# Editing a nanobody against a bacterial PCP reductase family protein

The target was a bacterial PCP reductase family protein, or one domain of it: MELVRGTLVQQRDPEPAPADVRAAAPVWTAEASQRLERVPEFVRPMARQAIERYATEQGYREITVRVVDEARARYMP

The starting nanobody, numbered sequentially, was: QVQLVETGGGLVQPGGSLRLSCTASGFISKYALLTWYRQAPGKQRELVAVIDAATGSTNYTDSVRGRFTISRDNTKNMVYLQMNSLKPEDTAVYYCNVGFGSSWGQGTQVTVSS

Modelled complex:
Amino acid sequence: MELVRGTLVQQRDPEPAPADVRAAAPVWTAEASQRLERVPEFVRPMARQAIERYATEQGYREITVRVVDEARARYMP
Amino acid sequence: QVQLVETGGGLVQPGGSLRLSCTASGFISKYALLTWYRQAPGKQRELVAVIDAATGSTNYTDSVRGRFTISRDNTKNMVYLQMNSLKPEDTAVYYCNVGFGSSWGQGTQVTVSS
């Protein structure tokens, strides 16, 4: 690995590289967030956490409506 | 593919306790949320408790919070609902499920009556 001291201030381009190791929580689209409102309010934080865990394990960086539906299908075999 | 069988219901006096069991046959995902619902006569089925299979985190609807406890035995593919301080309003058929799903077993009848 190369250390680049002179350019650290401007170094933000490698963001898409090894996402599965360093990725923060996946980002939800507005439509996906609205799809989550179909579950009862008191369990939405739990459902959100479970869907985010699923997305992270699959390597998804963005949670779309399709990702939400995919995660839900795995919960109901 | 997953089949669910609820047991443990019965007739109990107000203030009494029951422990419901849910036996699942088949695979349950490590991402699964496991649930208990109930349906009282003439009412819609309502979600009462949830447990996250991966973390053990739980939540409950307000009407049962502090009285009901959902738990899971990962080694036996079982989910439980411990119901304490039962009230006549808890009378219902109780169902377990995986997630918030659409496939239901026969349920188990709980009747709380003087």

All structures and binding outcomes here were computed, and none was measured experimentally.

## Tyrosine 31 to tryptophan, threonine 58 to tryptophan, valine 98 to phenylalanine

Binder Tyr31, in CDR1, lay against target Arg53, Tyr54 and Tyr75 and hydrogen-bonded to Glu57. Binder Thr58 (CDR2) and Val98 (CDR3) made only glancing contact. In terms of predicted binding, the mutant was a step backward from the starting design. It could not be placed reliably, perhaps because three larger rings crowded the interface.

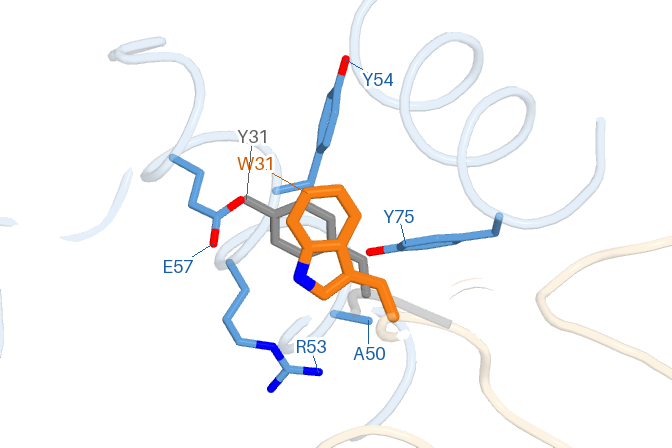
Tyrosine 31 (gray) to tryptophan (orange), with target Arg53, Tyr54, Glu57 and Tyr75 (blue). Here and below, any dashes link polar atoms that lie close in one sampled model; the description keeps to bonds found in a majority of the models.

## Tyrosine 31 to lysine

This edit replaced only the CDR1 tyrosine that bonded to target Glu57. The mutant's predicted affinity rose above the starting design's, making it the current lead. Lys31 formed a salt bridge with target Glu57 and a backbone hydrogen bond to Arg53. The pose shifted: binder Ala32 met target Tyr75, binder Leu33 bonded to that tyrosine's backbone, and binder Thr35 reached target Pro77, while binder Phe100 left target Val39 and Val43. A flexible, positive side chain may have helped CDR1 settle against the target's C-terminal end.

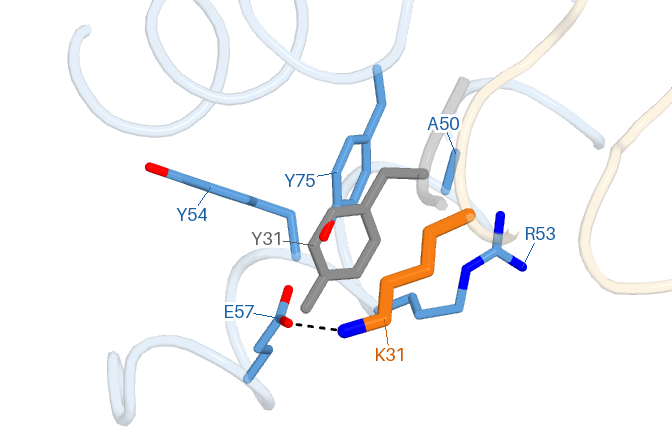
Tyrosine 31 to lysine, with target Arg53, Glu57 and Tyr75.

## Isoleucine 51 to leucine, glycine 99 to phenylalanine

Binder Ile51 (CDR2) grazed target Met46, and binder Gly99 (CDR3) skimmed target Ala73 through Met76. With these edits, modelled binding suffered. Leu51 stayed peripheral, while Phe99 reached target Val39, Val43 and Ala47. The backbone bond to target Tyr75 and the packing against Pro77 disappeared, suggesting that the new hydrophobic contacts displaced more useful ones.

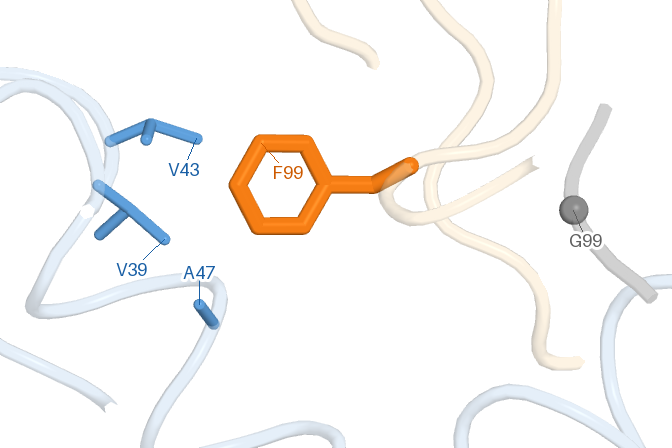
Glycine 99 to phenylalanine, with the old binder overlaid on the new pose beside target Val39, Val43 and Ala47.

## Leucine 33 to alanine, asparagine 97 to threonine

Binder Leu33 (CDR1) nestled among target Met46, Ala47, Ala50 and Met76, and binder Asn97 (CDR3) rested on target Pro77. For predicted binding, the pair was a large step backward from the current lead. No dependable pose emerged. Alanine plausibly left a hydrophobic hollow unfilled, although neither edit was tested alone.

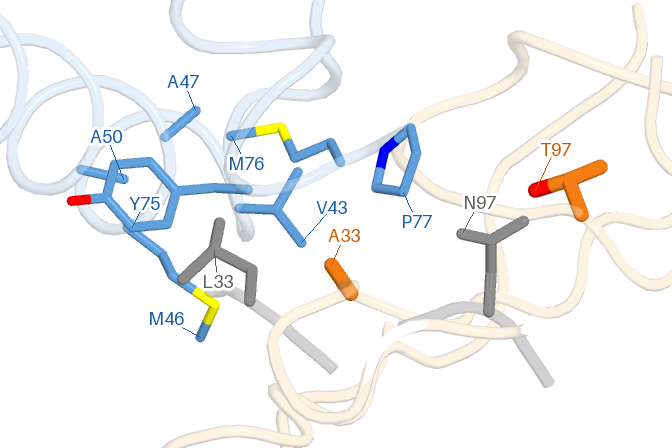
Leucine 33 to alanine and asparagine 97 to threonine, with target Met46, Met76 and Pro77.

## Lysine 31 to tyrosine, alanine 54 to valine

Binder Lys31 paired with target Glu57, and binder Ala54 (CDR2) brushed target Arg53. The mutant's computed affinity sank below the current lead's. Tyr31 hydrogen-bonded to target Glu57, and binder Val54 leaned on target Arg53, but the C-terminal contacts gained earlier by binder Ala32, Leu33 and Thr35 vanished. That loss may explain the result better than either side chain itself.

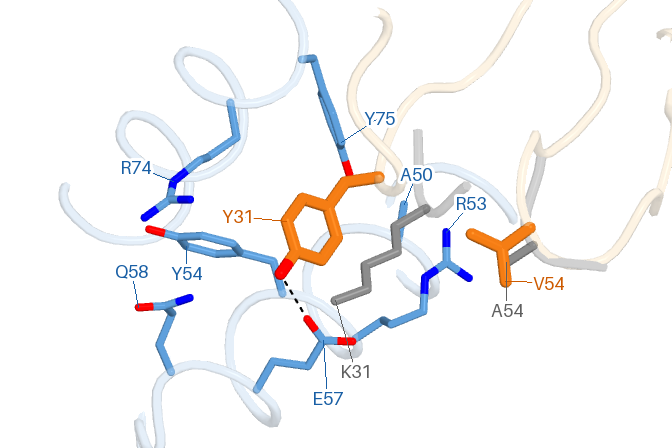
Lysine 31 to tyrosine and alanine 54 to valine, with target Arg53, Glu57 and Tyr75.

## Threonine 35 to valine, alanine 54 to aspartate, asparagine 59 to methionine

Binder Thr35 touched target Pro77, binder Ala54 bordered target Arg53, and binder Asn59 (CDR2) hydrogen-bonded to the backbone of target Phe42. Under these edits, predicted binding suffered badly. The pose was uncertain. Methionine cannot donate asparagine's side-chain hydrogen bond, which is one possible cause among the three changes.

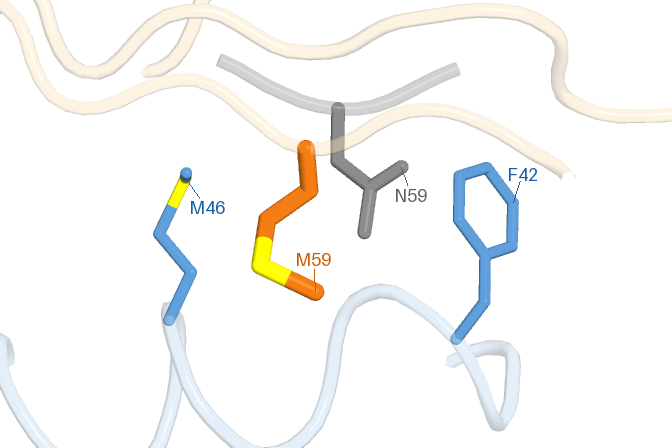
Asparagine 59 to methionine, with target Phe42 and Met46.

## Phenylalanine 100 to leucine

Binder Phe100 (CDR3) lay against target Arg74 and paired its backbone with those of Ala73 and Arg74. In modelled binding, leucine was a major setback. Leu100 moved to target Val39 and Pro40, and the binder lost contacts with target Ala50 and Pro77. The aliphatic side chain apparently drew CDR3 toward a competing hydrophobic patch.

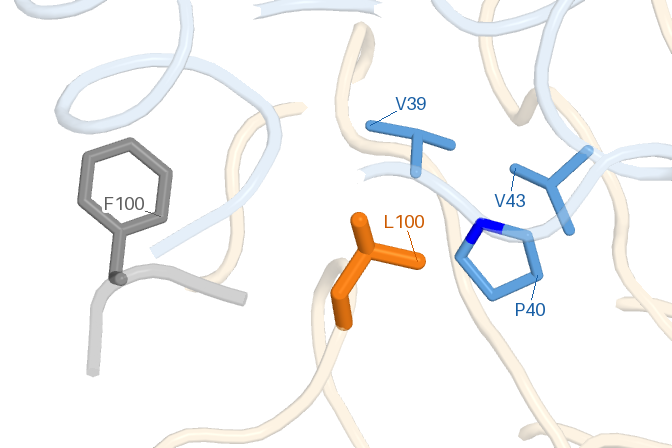
Phenylalanine 100 to leucine, with the old binder overlaid on the new pose beside target Val39, Pro40 and Val43.

## Leucine 33 to phenylalanine, valine 50 to glycine, serine 57 to leucine

Binder Leu33 sat between target Met46 and Met76. In CDR2, Val50 covered target Val43 and Met46, whereas binder Ser57 scarcely reached that methionine. The mutant's expected affinity fell far below the current lead's. It had no trustworthy pose; enlarging one central side chain while removing another may have spoiled the hydrophobic fit.

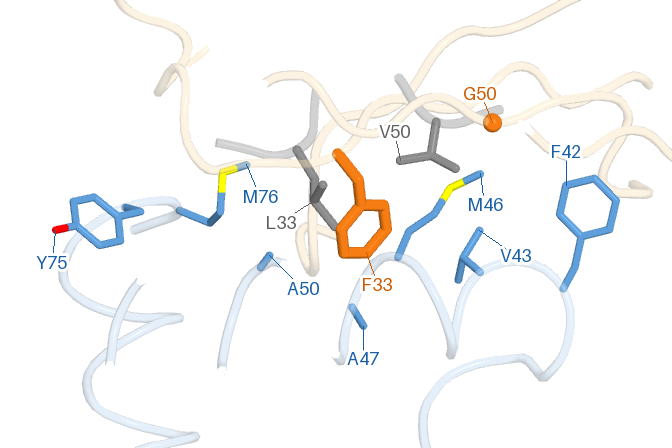
Leucine 33 to phenylalanine and valine 50 to glycine, with target Val43, Met46 and Met76.

## Alanine 32 to tryptophan, serine 57 to tryptophan, asparagine 97 to methionine

Binder Ala32 and Asn97 contacted target Tyr75 and Pro77, respectively, while binder Ser57 grazed target Met46. Here predicted binding suffered severely. The complex was not modelled with confidence. Tryptophan may have been too bulky beside target Tyr75, though the other edits could have contributed.

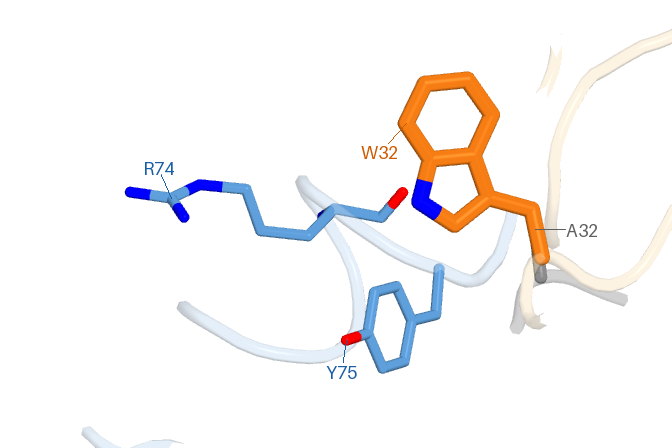
Alanine 32 to tryptophan, overlaid on the earlier pose beside target Arg74 and Tyr75.

## Lysine 30 to glutamate

Binder Lys30 (CDR1) had no persistent target contact in the current lead. In terms of computed binding, reversing its charge was a step backward. Glu30 also lacked a steady partner, yet binder Phe100 returned to target Val39 and Val43, and binder Lys31 lost its bond to target Arg53. Direct contacts did not explain this, though longer-range repulsion from target Glu57 was possible.

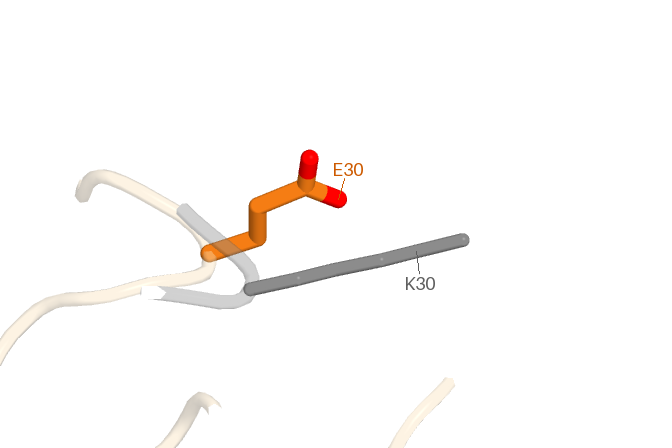
Lysine 30 to glutamate, with no target residue close enough to draw.

## Aspartate 52 to valine, asparagine 59 to leucine, asparagine 97 to methionine

Binder Asp52 (CDR2) formed a salt bridge with target Arg53, while the two asparagines engaged target Phe42 and Pro77. The mutant's predicted affinity dropped far below the current lead's. Its placement was unresolved. Nonpolar replacements could supply neither the salt bridge nor the hydrogen bond to target Phe42, a likely joint cost.

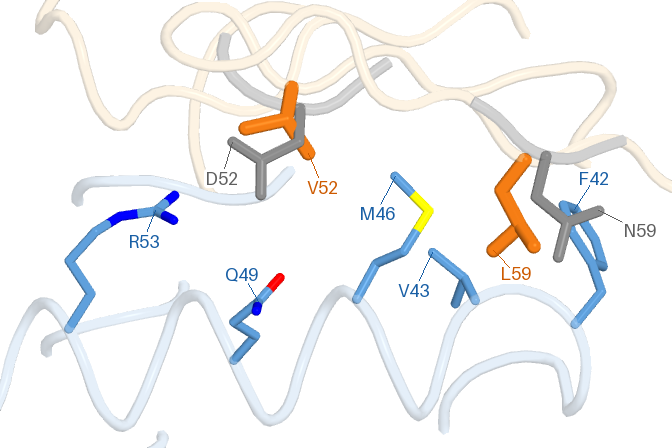
Asparagine 59 to leucine and aspartate 52 to valine, overlaid on the earlier pose beside target Phe42 and Arg53.

## Lysine 31 to glutamate, alanine 54 to glutamate

Binder Lys31 complemented target Glu57, and binder Ala54 lay at the edge of target Arg53. With two glutamates, modelled binding suffered. Glu31 and Glu54 formed salt bridges with target Arg74 and Arg53, respectively, but the former also approached negatively charged target Glu57. The pose shifted, losing the backbone bond to target Tyr75 and the packing against Pro77. These costs seemingly outweighed the new bridges.

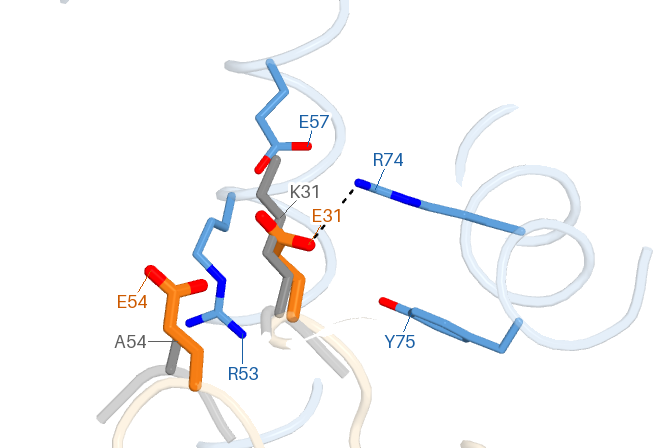
Lysine 31 and alanine 54 to glutamate, with target Arg53, Glu57 and Arg74.

## Threonine 35 to methionine, phenylalanine 100 to glutamine

Binder Thr35 touched target Pro77, and binder Phe100 ran along target Ala73 and Arg74. In predicted binding, this mutant was an improvement, and both edits entered the current lead. Met35 retained target Pro77, while binder Gln100 made only faint contact. No new contact explained the gain. Methionine may have covered the proline better, or polar glutamine may have kept CDR3 off the competing hydrophobic patch.

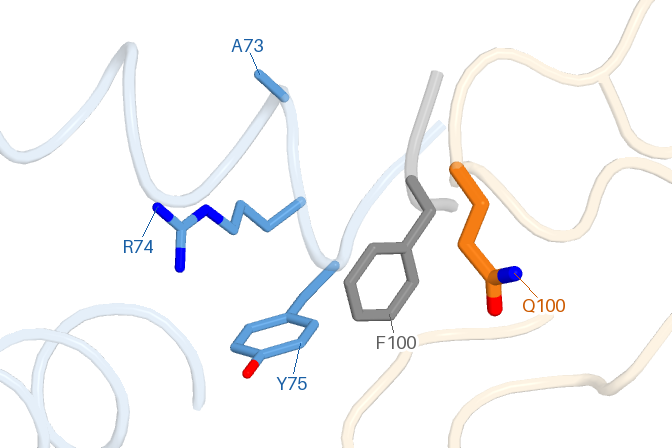
Phenylalanine 100 to glutamine, with target Ala73, Arg74 and Tyr75.

## Lysine 31 to glycine, methionine 35 to threonine

Binder Lys31 contacted target Glu57 and Tyr75, and binder Met35 covered target Pro77. The mutant's expected affinity sank below the current lead's. Gly31 kept only the backbone bond to target Arg53, while the threonine still reached the proline. Reduced side-chain contact at either position could have been responsible.

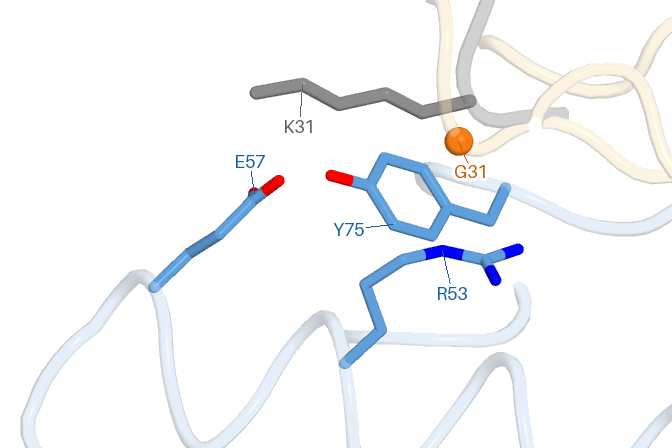
Lysine 31 to glycine, with target Arg53, Glu57 and Tyr75.

## Alanine 32 to glycine, serine 57 to lysine, threonine 58 to leucine

Binder Ala32 rested on target Tyr75, while binder Ser57 and Thr58 skirted target Met46. Predicted binding was essentially unaffected, and the edits were not kept. Gly32 touched the target more lightly, and Lys57 and Leu58 remained marginal, suggesting that these side chains contributed little.

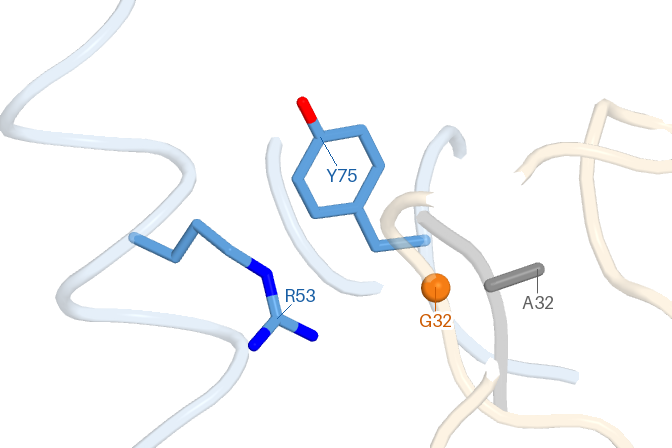
Alanine 32 to glycine, with target Arg53 and Tyr75.

## Aspartate 52 to arginine, valine 98 to tyrosine

Binder Asp52 paired with target Arg53, and binder Val98 just reached target Pro77. For computed binding, the mutant was a large step backward. No reliable pose was found. Arginine presumably turned an attraction into a repulsion, although the tyrosine's bulk may also have mattered.

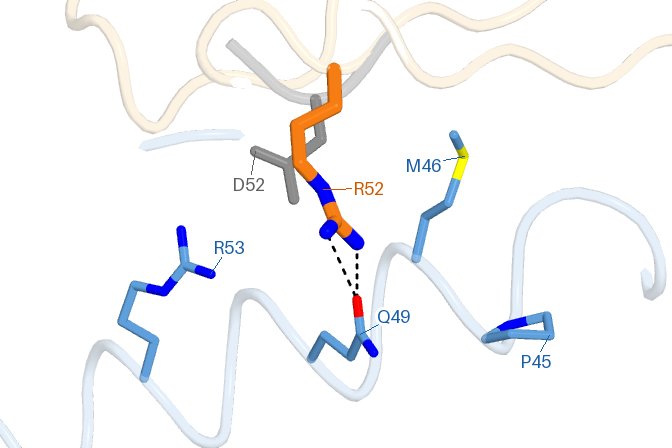
Aspartate 52 to arginine, with target Met46, Gln49 and Arg53.

## Lysine 31 to tyrosine, alanine 54 to lysine, glycine 99 to lysine

Binder Lys31 bridged to target Glu57, binder Ala54 brushed target Arg53, and binder Gly99 skimmed target Met76 and Pro77. The mutant's predicted affinity rose above the current lead's, and all three edits were kept. Binder Tyr31 and Lys54 rested on target Tyr75 and Arg53, respectively. Binder Lys99 lay along target Arg74 and hydrogen-bonded to the backbone of Ala73. Binder Ala32 and Val98 gained backbone bonds to target Tyr75 and Met76, respectively. Together, these contacts may have more than repaid the lost salt bridge.

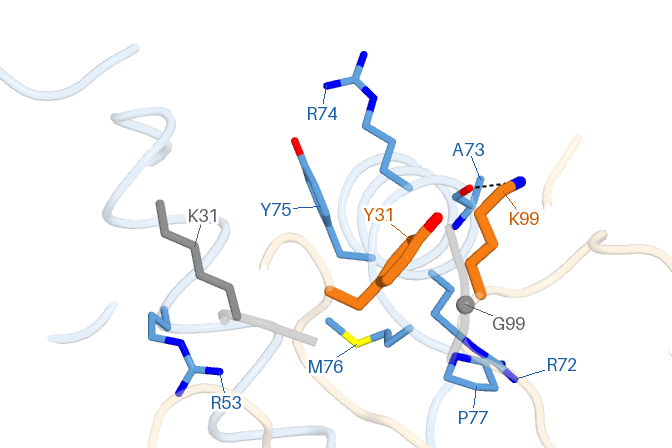
Glycine 99 to lysine and lysine 31 to tyrosine, with target Ala73, Arg74 and Tyr75.

## What the predictions favored

The last mutant was the best overall, with predicted binding far better than the starting design's: QVQLVETGGGLVQPGGSLRLSCTASGFISKYALLMWYRQAPGKQRELVAVIDAKTGSTNYTDSVRGRFTISRDNTKNMVYLQMNSLKPEDTAVYYCNVKQGSSWGQGTQVTVSS

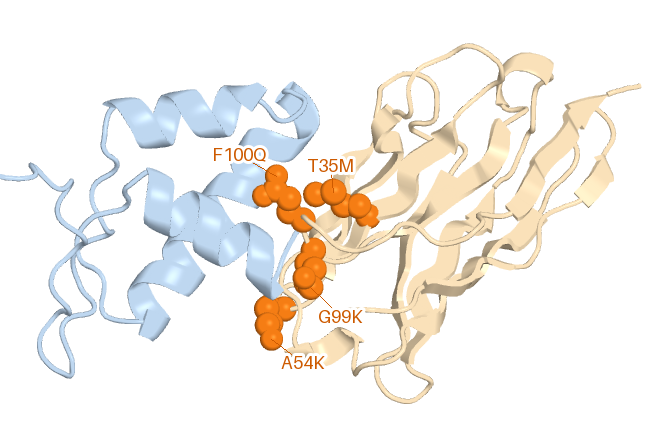
The final complex, with the target pale blue, the binder pale orange and the changed side chains as orange spheres.

The predictions favored an aliphatic center, with binder Leu33 and Val50 against the target helix around Met46, flanked by framework Leu47 and Thr61 on target Phe42. They also favored keeping an acid at binder position 52 for target Arg53 and a hydrogen-bond donor at binder position 59 for the backbone of target Phe42. Every mutant altering binder position 33, 50, 52 or 59 fared far worse, although each carried several edits.

The preferred designs also held the target's C-terminal stretch through backbone hydrogen bonds, ultimately from binder Ala32, Leu33, Val98 and Gln100, the last pairing with target Arg72 and Met76. Around these, the predictions favored lysine or tyrosine at binder position 31, depending on the accompanying edits, and the combination of Met35, Lys54, Lys99 and Gln100. They disfavored mutants with new acids at binder positions 30, 31 or 54, added aromatic bulk, or hydrophobic CDR3 edits that traded the hold on target Pro77 for the patch around target Val39.